The target is a putative HIT domain protein from Betaproteobacteria.

Target sequence: MTPPCPLCHPENEDVLLQNEHLRVIAVHNEPNAPAFCRVIWQRHVAEMTDLLPAERQELMDMVYRVEAAMRQVLRPVKINLASLGNVVPHLHWHVIARFKNDANFPAPIWAAAQREAGMALPENWAQQVKTLLQAV

Starting minibinder sequence: GMSPELEKIVRNLGELAAFQVYNYGVPLEEFKRALQRLTKNFKATPAEKAEAKALFDKAYEEKLAKLKAQ

Predicted structure:
């Protein structure tokens, strides 16, 4: 028996933007990731190539908009983009702001933490990203 | 007047602009252009655009004053 997909049946998401095809959420429950968004395709498909070409373009355009907003709000040293999906095979992209003093830098956020994160994020950074997405 | 949805976004945009100008020196004009796009997308009337500008300015100045006081 397959467990219910948590992205088809979300609980308590901080939704920054959504439409009939996709949604953008801020992720607050990743203790070693200082600022982290997901762009989630609404329909349950596993891979980018399960989408029509126009749908792929729509999804990636939103990923780029989120990256641009996070760069403006957070001024990170780098953005990491990753689809992955081994645990939840429902198509989504991670958009992750990285800082030299985050818990894992330069390793991926999923690696063992190398330090306590020593950075202060702008107050309500997720609301600021939301505002930028709404204003474009 | 403006819809409650547009009103909330405009206030948030003014506060964001204050934060970005104060902390990073981003030109305020960038956010004034964002306000113009926002009101266009909501199909705001000329009266609503004037109201949005006033609310933006008020939110900006109030937030800027708080940032300077911290």
């Amino acid at each position: 028996m397959t467990p219910p997909c948590p992205l088809c049946h979300p609980e308590n998401e901080d939704v920054l933007l959504q439409n009939e095809h996709l949604r953008v959420i801020a992720v607050h429950n990743e203790p070693n990731a200082p600022a982290f968004c997901r762009v989630i395709w609404q329909r349950h498909v596993a891979e980018m190539t399960d989408l029509l070409p126009a749908e792929r373009q729509e999804l990636m355009d939103m990923v780029y908009r989120v990256e641009a907003a996070m760069r403006q709000v957070l001024r990170p040293v780098k953005i990491n983009l990753a689809s992955l999906g081994n645990v939840v095979p429902h198509l989504h992209w991670h958009v992750i702001a990285r800082f030299k003093n985050d818990a894992n830098f330069p390793a991926p956020i999923w690696a063992a933490a190398q330090r306590e994160a020593g950075m202060a994020l702008p107050e309500n950074w997720a609301q600021q990203v939301k505002t930028l997405l709404q204003a474009v | 007047g403006m819809s409650p949805e547009l009103e909330k976004i405009v206030r948030n945009l003014g506060e964001l602009a204050a934060f970005q100008v104060y902390n990073y020196g981003v030109p305020l004009e960038e956010f004034k252009r964002a306000l113009q796009r926002l009101t266009k997308n909501f199909k705001a009337t000329p009266a609503e655009k004037a109201e949005a500008k006033a609310l933006f300015d008020k939110a900006y100045e109030e937030k800027l004053a708080k940032l300077k006081a911290q």

All complexes here were modelled, and the binding outcomes drawn from them are predictions, not measurements.

## Round 1: L16Y

The starting design served as the first template. Its L16, on helix 1, lay against target Q128, T131 and L132, and was mutated to tyrosine. The predicted effect was negative. No reliable bound pose emerged, so it is only an inference that the aromatic ring was too bulky for this spot.

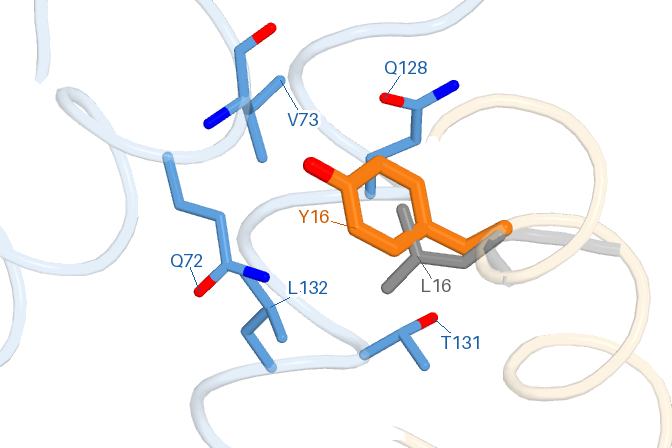
L16Y laid onto the template's pose, with the old side chain gray, the new one orange, and target Q72, V73, Q128, T131 and L132 blue. Throughout, dashed lines are the polar contacts of just the one model drawn; the discussion ignores those that don't recur across predictions.

## Round 2: Y24Q

Further along helix 1, binder Y24 rested on target R75. Replacing it with glutamine had a negative predicted effect, and the binder's placement became uncertain. An aromatic ring offers arginine a broad, electron-rich face, which a small amide probably could not match.

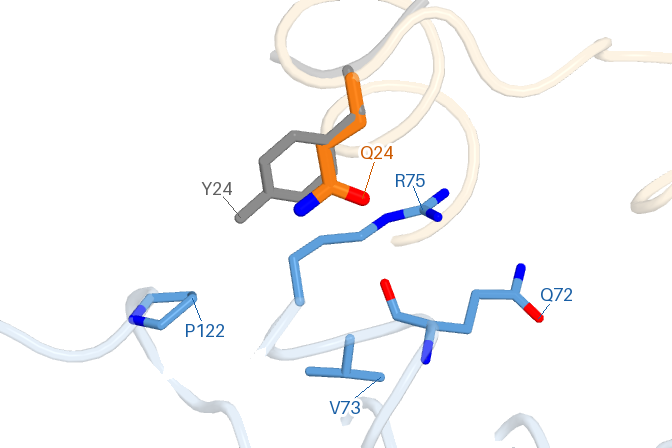
Y24Q beside target Q72, V73, R75 and P122.

## Round 3: L16Q

Glutamine replaced binder L16, the leucine in contact with target Q128, T131 and L132. The prediction was negative. The variant could not be docked with confidence, perhaps because a polar amide made a poor partner for the hydrophobic target L132.

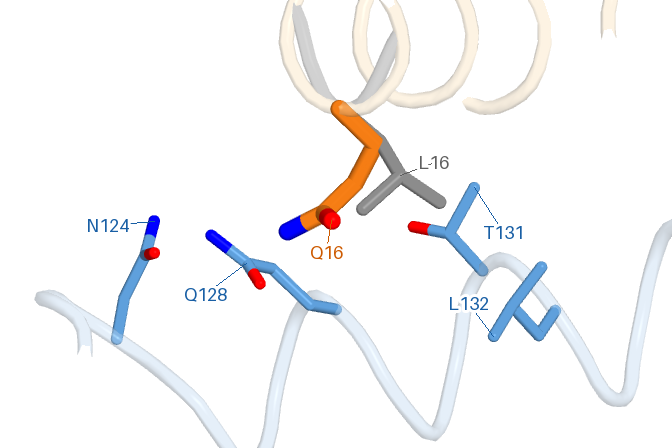
L16Q superimposed on the template's pose, with target N124, Q128, T131 and L132.

## Round 4: Q20N

Binder Q20, on helix 1, made a hydrogen bond to the backbone of target Q72. Shortening it to asparagine gave a negative predicted effect and left the complex poorly defined. Asparagine carries the same amide on a chain one methylene shorter, so it may have been unable to reach that backbone.

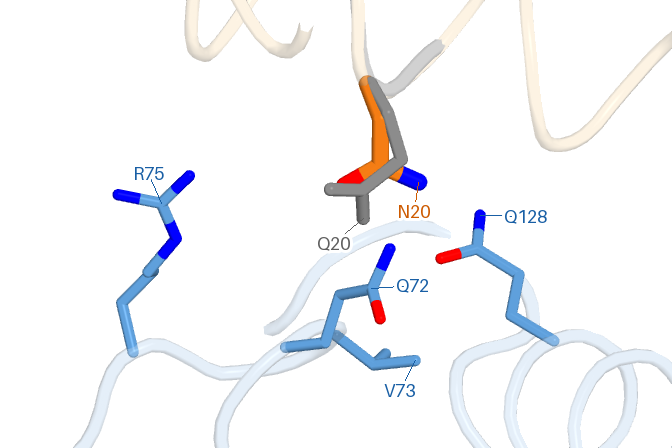
Q20N overlaid on the template's pose, near target Q72, V73, R75 and Q128.

## Round 5: Y24R

This mutation put arginine in place of binder Y24, the ring lying against target R75. The predicted effect was negative, with no dependable pose to inspect. Two neighbouring positive charges could have repelled each other, but since neutral glutamine had also fared worse, loss of the ring was the simpler explanation.

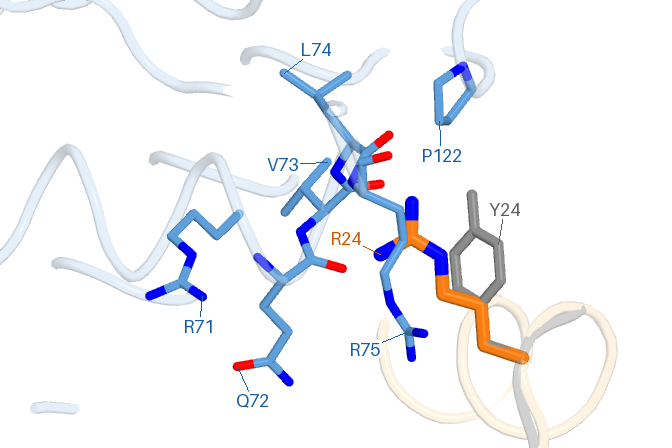
Y24R laid onto the template's pose, with target R71 through R75 and P122.

## Round 6: R37F

On helix 2, binder R37 only grazed target A135. Phenylalanine here was predicted to have a negative effect. The binding mode was unresolved, and so light an original contact did not explain the loss, although arginine's charge or hydrogen-bonding ability may have mattered.

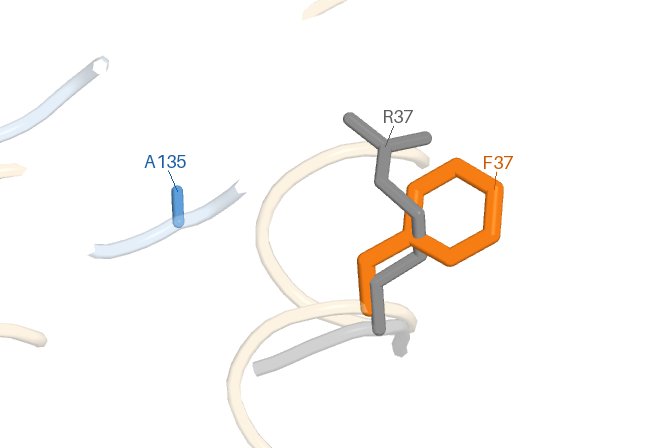
R37F next to target A135.

## Round 7: F19H

Binder F19, which sat on helix 1 against target P122 and Q128, became histidine. The predicted effect was neutral, and the template kept phenylalanine. H19 made only a glancing contact with target Q128. Giving up that packing at little apparent cost suggested that the position contributed little.

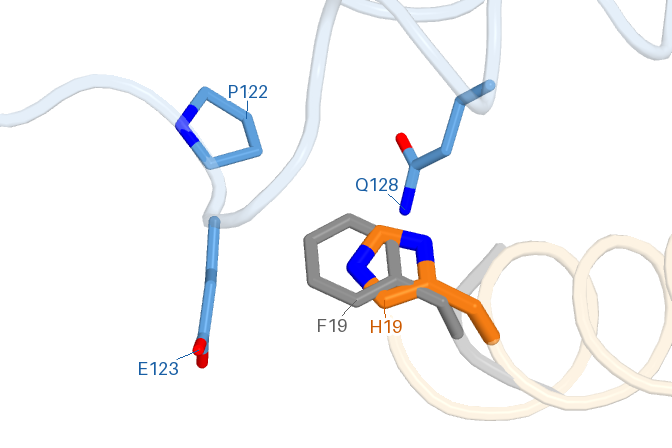
F19H with target P122, E123 and Q128.

## Round 8: L16M

Methionine was substituted for binder L16 where it met target Q128, T131 and L132. The result was a negative predicted effect and no trustworthy pose. Since methionine is also nonpolar, hydrophobicity alone seemed insufficient, and leucine's compact, branched shape probably counted too.

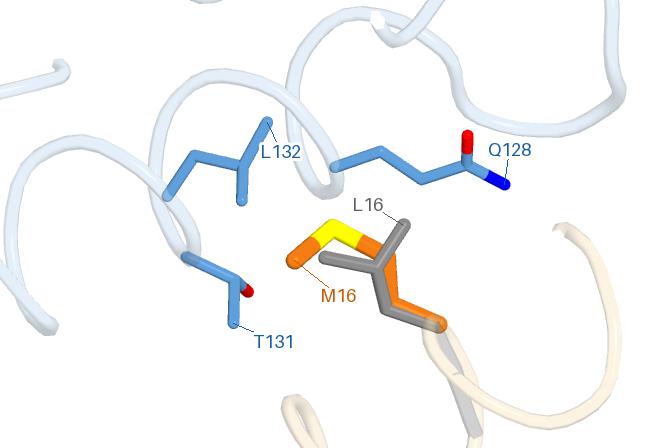
L16M superimposed on the template's pose, against target Q128, T131 and L132.

## Round 9: R37L

Binder R37, in marginal contact with target A135, was changed to leucine. The predicted effect came out negative, and the binder could not be placed reliably. Both an aromatic and an aliphatic replacement had now fared worse, which hinted at a need for a long polar or charged side chain.

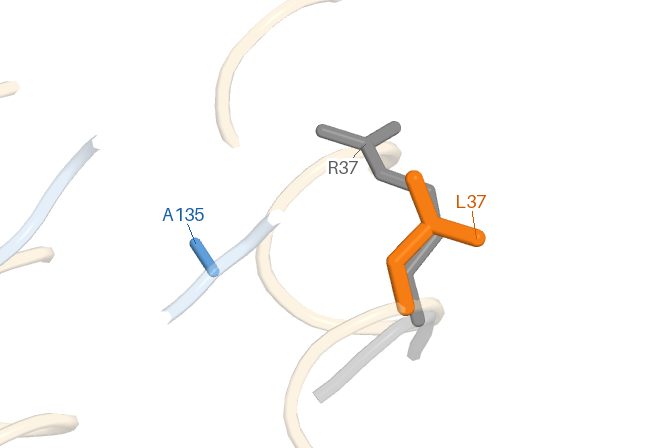
R37L beside target A135.

## Round 10: L13I

Binder L13, on helix 1, leaned on target T131 and was exchanged for its isomer, isoleucine. This had a negative predicted effect and yielded no convincing complex. Isoleucine branches closer to the backbone, which may have spoiled the fit against the target helix despite the unchanged volume.

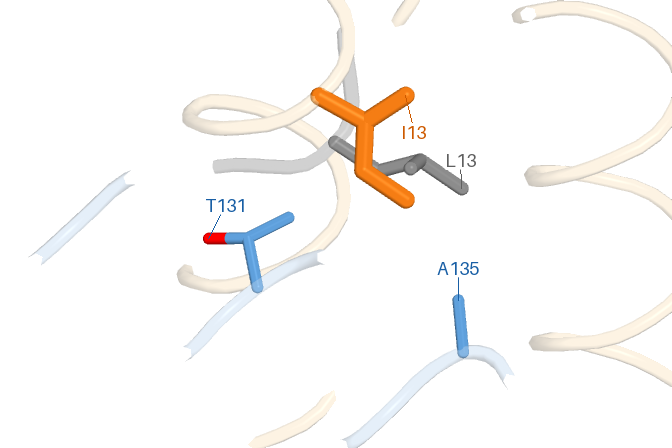
L13I with target T131 and A135.

## Round 11: I9H

Binder I9, early in helix 1, contacted target Q134 and was mutated to histidine. The predicted effect was strongly positive, and this variant became the template.

H9 lay against target K130, T131 and Q134 and formed a hydrogen bond to T131. Elsewhere, binder N12 gained a hydrogen bond to the same threonine, binder L16 traded target T131 for V73, and binder F31 came to rest on target Q72. The imidazole probably suited this polar stretch of helix because it could both pack and hydrogen-bond.

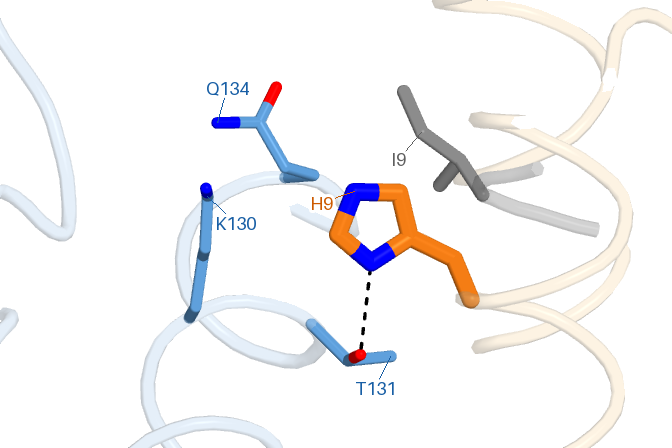
I9H among target K130, T131 and Q134.

## Round 12: L13E

With H9 in place, glutamate replaced binder L13, still in contact with target T131. The predicted effect was strongly negative. No credible pose remained, plausibly because burying a carboxylate in place of leucine would strip away its water without supplying a compensating charge.

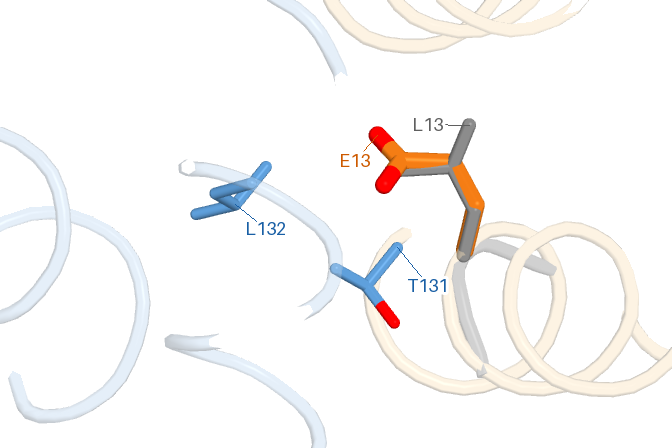
L13E overlaid on the template's pose, with target T131 and L132.

## Round 13: F31H

Binder F31, on helix 2, lay against target Q72. Mutating it to histidine gave a negative predicted effect. H31 only brushed that glutamine, so the smaller, more polar ring probably provided less useful packing.

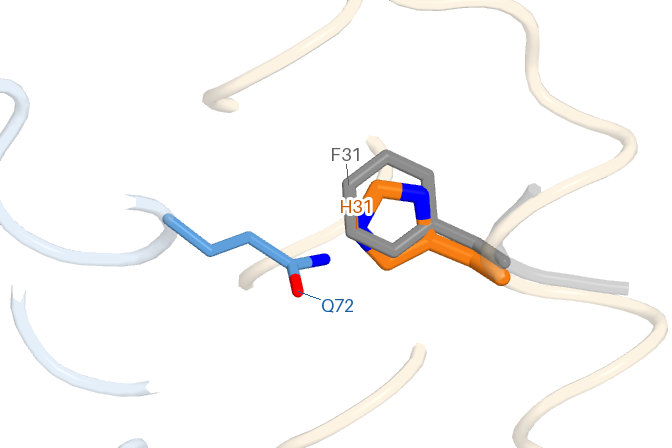
F31H next to target Q72.

## Round 14: K8E

Binder K8, on helix 1, made faint contact with target Q127, and glutamate reversed its charge. Predicted binding was essentially unchanged, so the template retained lysine. E8 touched the same glutamine just as lightly, suggesting that the sign of the charge mattered little here.

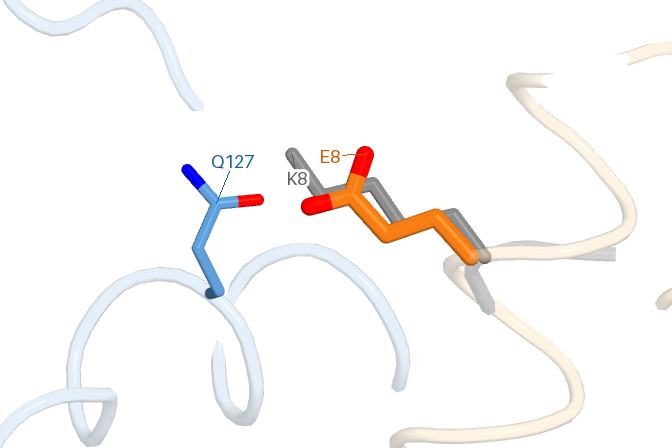
K8E beside target Q127.

## Round 15: N12T

Binder N12, on helix 1, both packed against target T131 and hydrogen-bonded to it. Threonine in its place produced a large positive predicted effect, and the template now carried H9 and T12.

T12 gave up the hydrogen bond but nestled against target Q127, Q128 and T131. Meanwhile, binder L16 lost its packing with target V73, as did binder F31 with target Q72. A compact side chain fitting across a turn of the target helix apparently outweighed those losses.

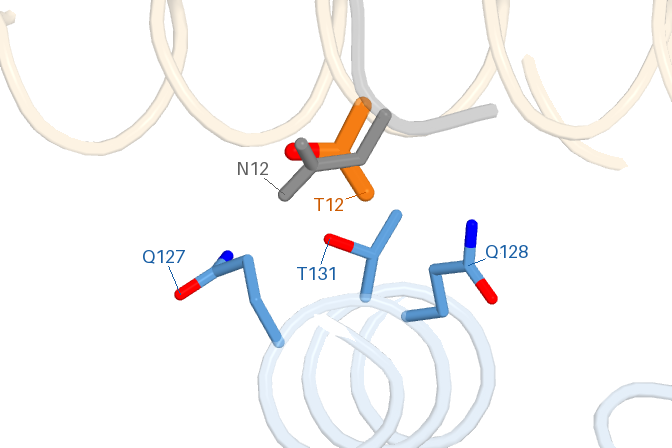
N12T among target Q127, Q128 and T131.

## Round 16: L16Q

In this template, binder L16 sat against target Q128 and L132, and it was again mutated to glutamine. The predicted effect was strongly negative. Q16 kept both neighbours, and binder F31 even regained target Q72, so lost contacts did not account for the result. More likely, the amide was costly to bury where leucine had fitted well.

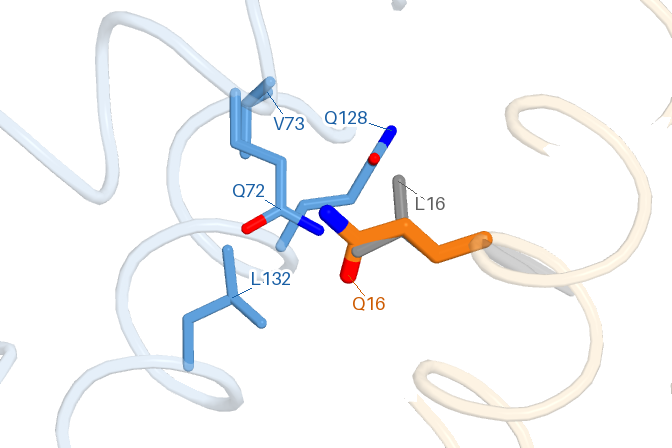
L16Q with target Q72, V73, Q128 and L132.

## Round 17: L13S

Binder L13, resting on target T131, was cut back to serine. A large negative effect was predicted. S13 scarcely reached that threonine, and binder H9 no longer packed against target Q134. Taken with isoleucine and glutamate, this suggested that leucine's size, shape and nonpolar surface together helped seat helix 1.

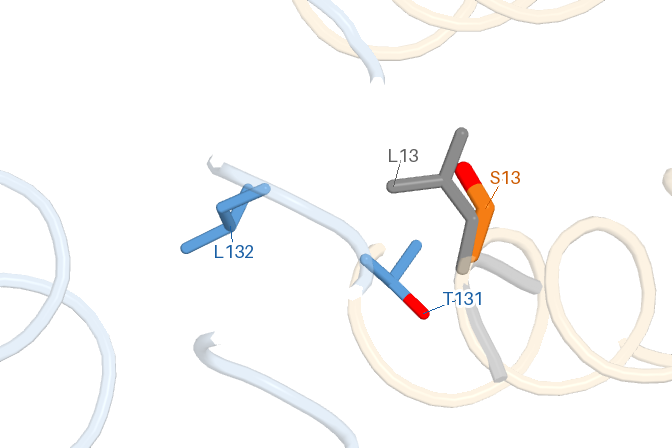
L13S near target T131 and L132.

## The best design and what the target wants

The best design was the template from round 15, carrying I9H and N12T. Its predicted binding was far better than that of the start, and its interface was modelled with confidence.

Final sequence: GMSPELEKHVRTLGELAAFQVYNYGVPLEEFKRALQRLTKNFKATPAEKAEAKALFDKAYEEKLAKLKAQ

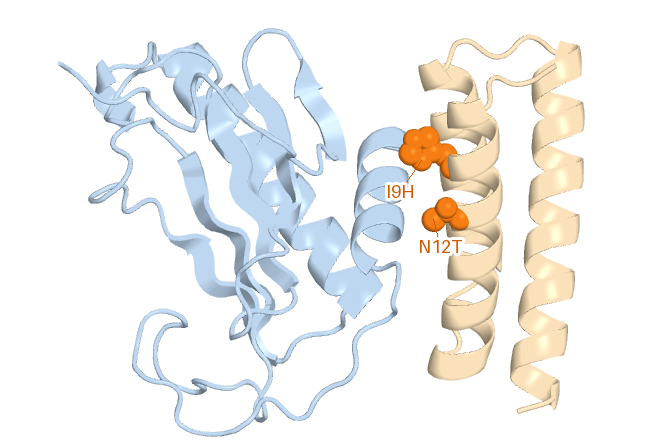
The whole final complex, with the target pale blue, the binder pale orange, and the side chains changed by I9H and N12T as orange spheres.

The predictions favor a binder whose first helix fits closely along target residues Q127 to Q134, with T131 at the centre. At binder position 9 they favor histidine, which both packs and hydrogen-bonds, and at position 12 a compact threonine. Positions 13 and 16 did best with leucine. Polar replacements there are to be avoided, and even isoleucine at 13 and methionine at 16 lowered predicted binding.

Toward target Q72 and R75, the predictions favor glutamine's reach at binder position 20, where it hydrogen-bonded to both in the final model. They also favor tyrosine over glutamine or arginine at position 24.

On binder helix 2, arginine was preferred to hydrophobic residues at position 37. In the final model it bonded to the backbone of target A135 and lay against V136. Binder L38 and N41 also engaged this end of the target, but were never varied. Phenylalanine was preferred to histidine at binder position 31, although its packing with the target came and went. Binder positions 8 and 19 each tolerated the one mutation tried, making them the likeliest places to allow variation.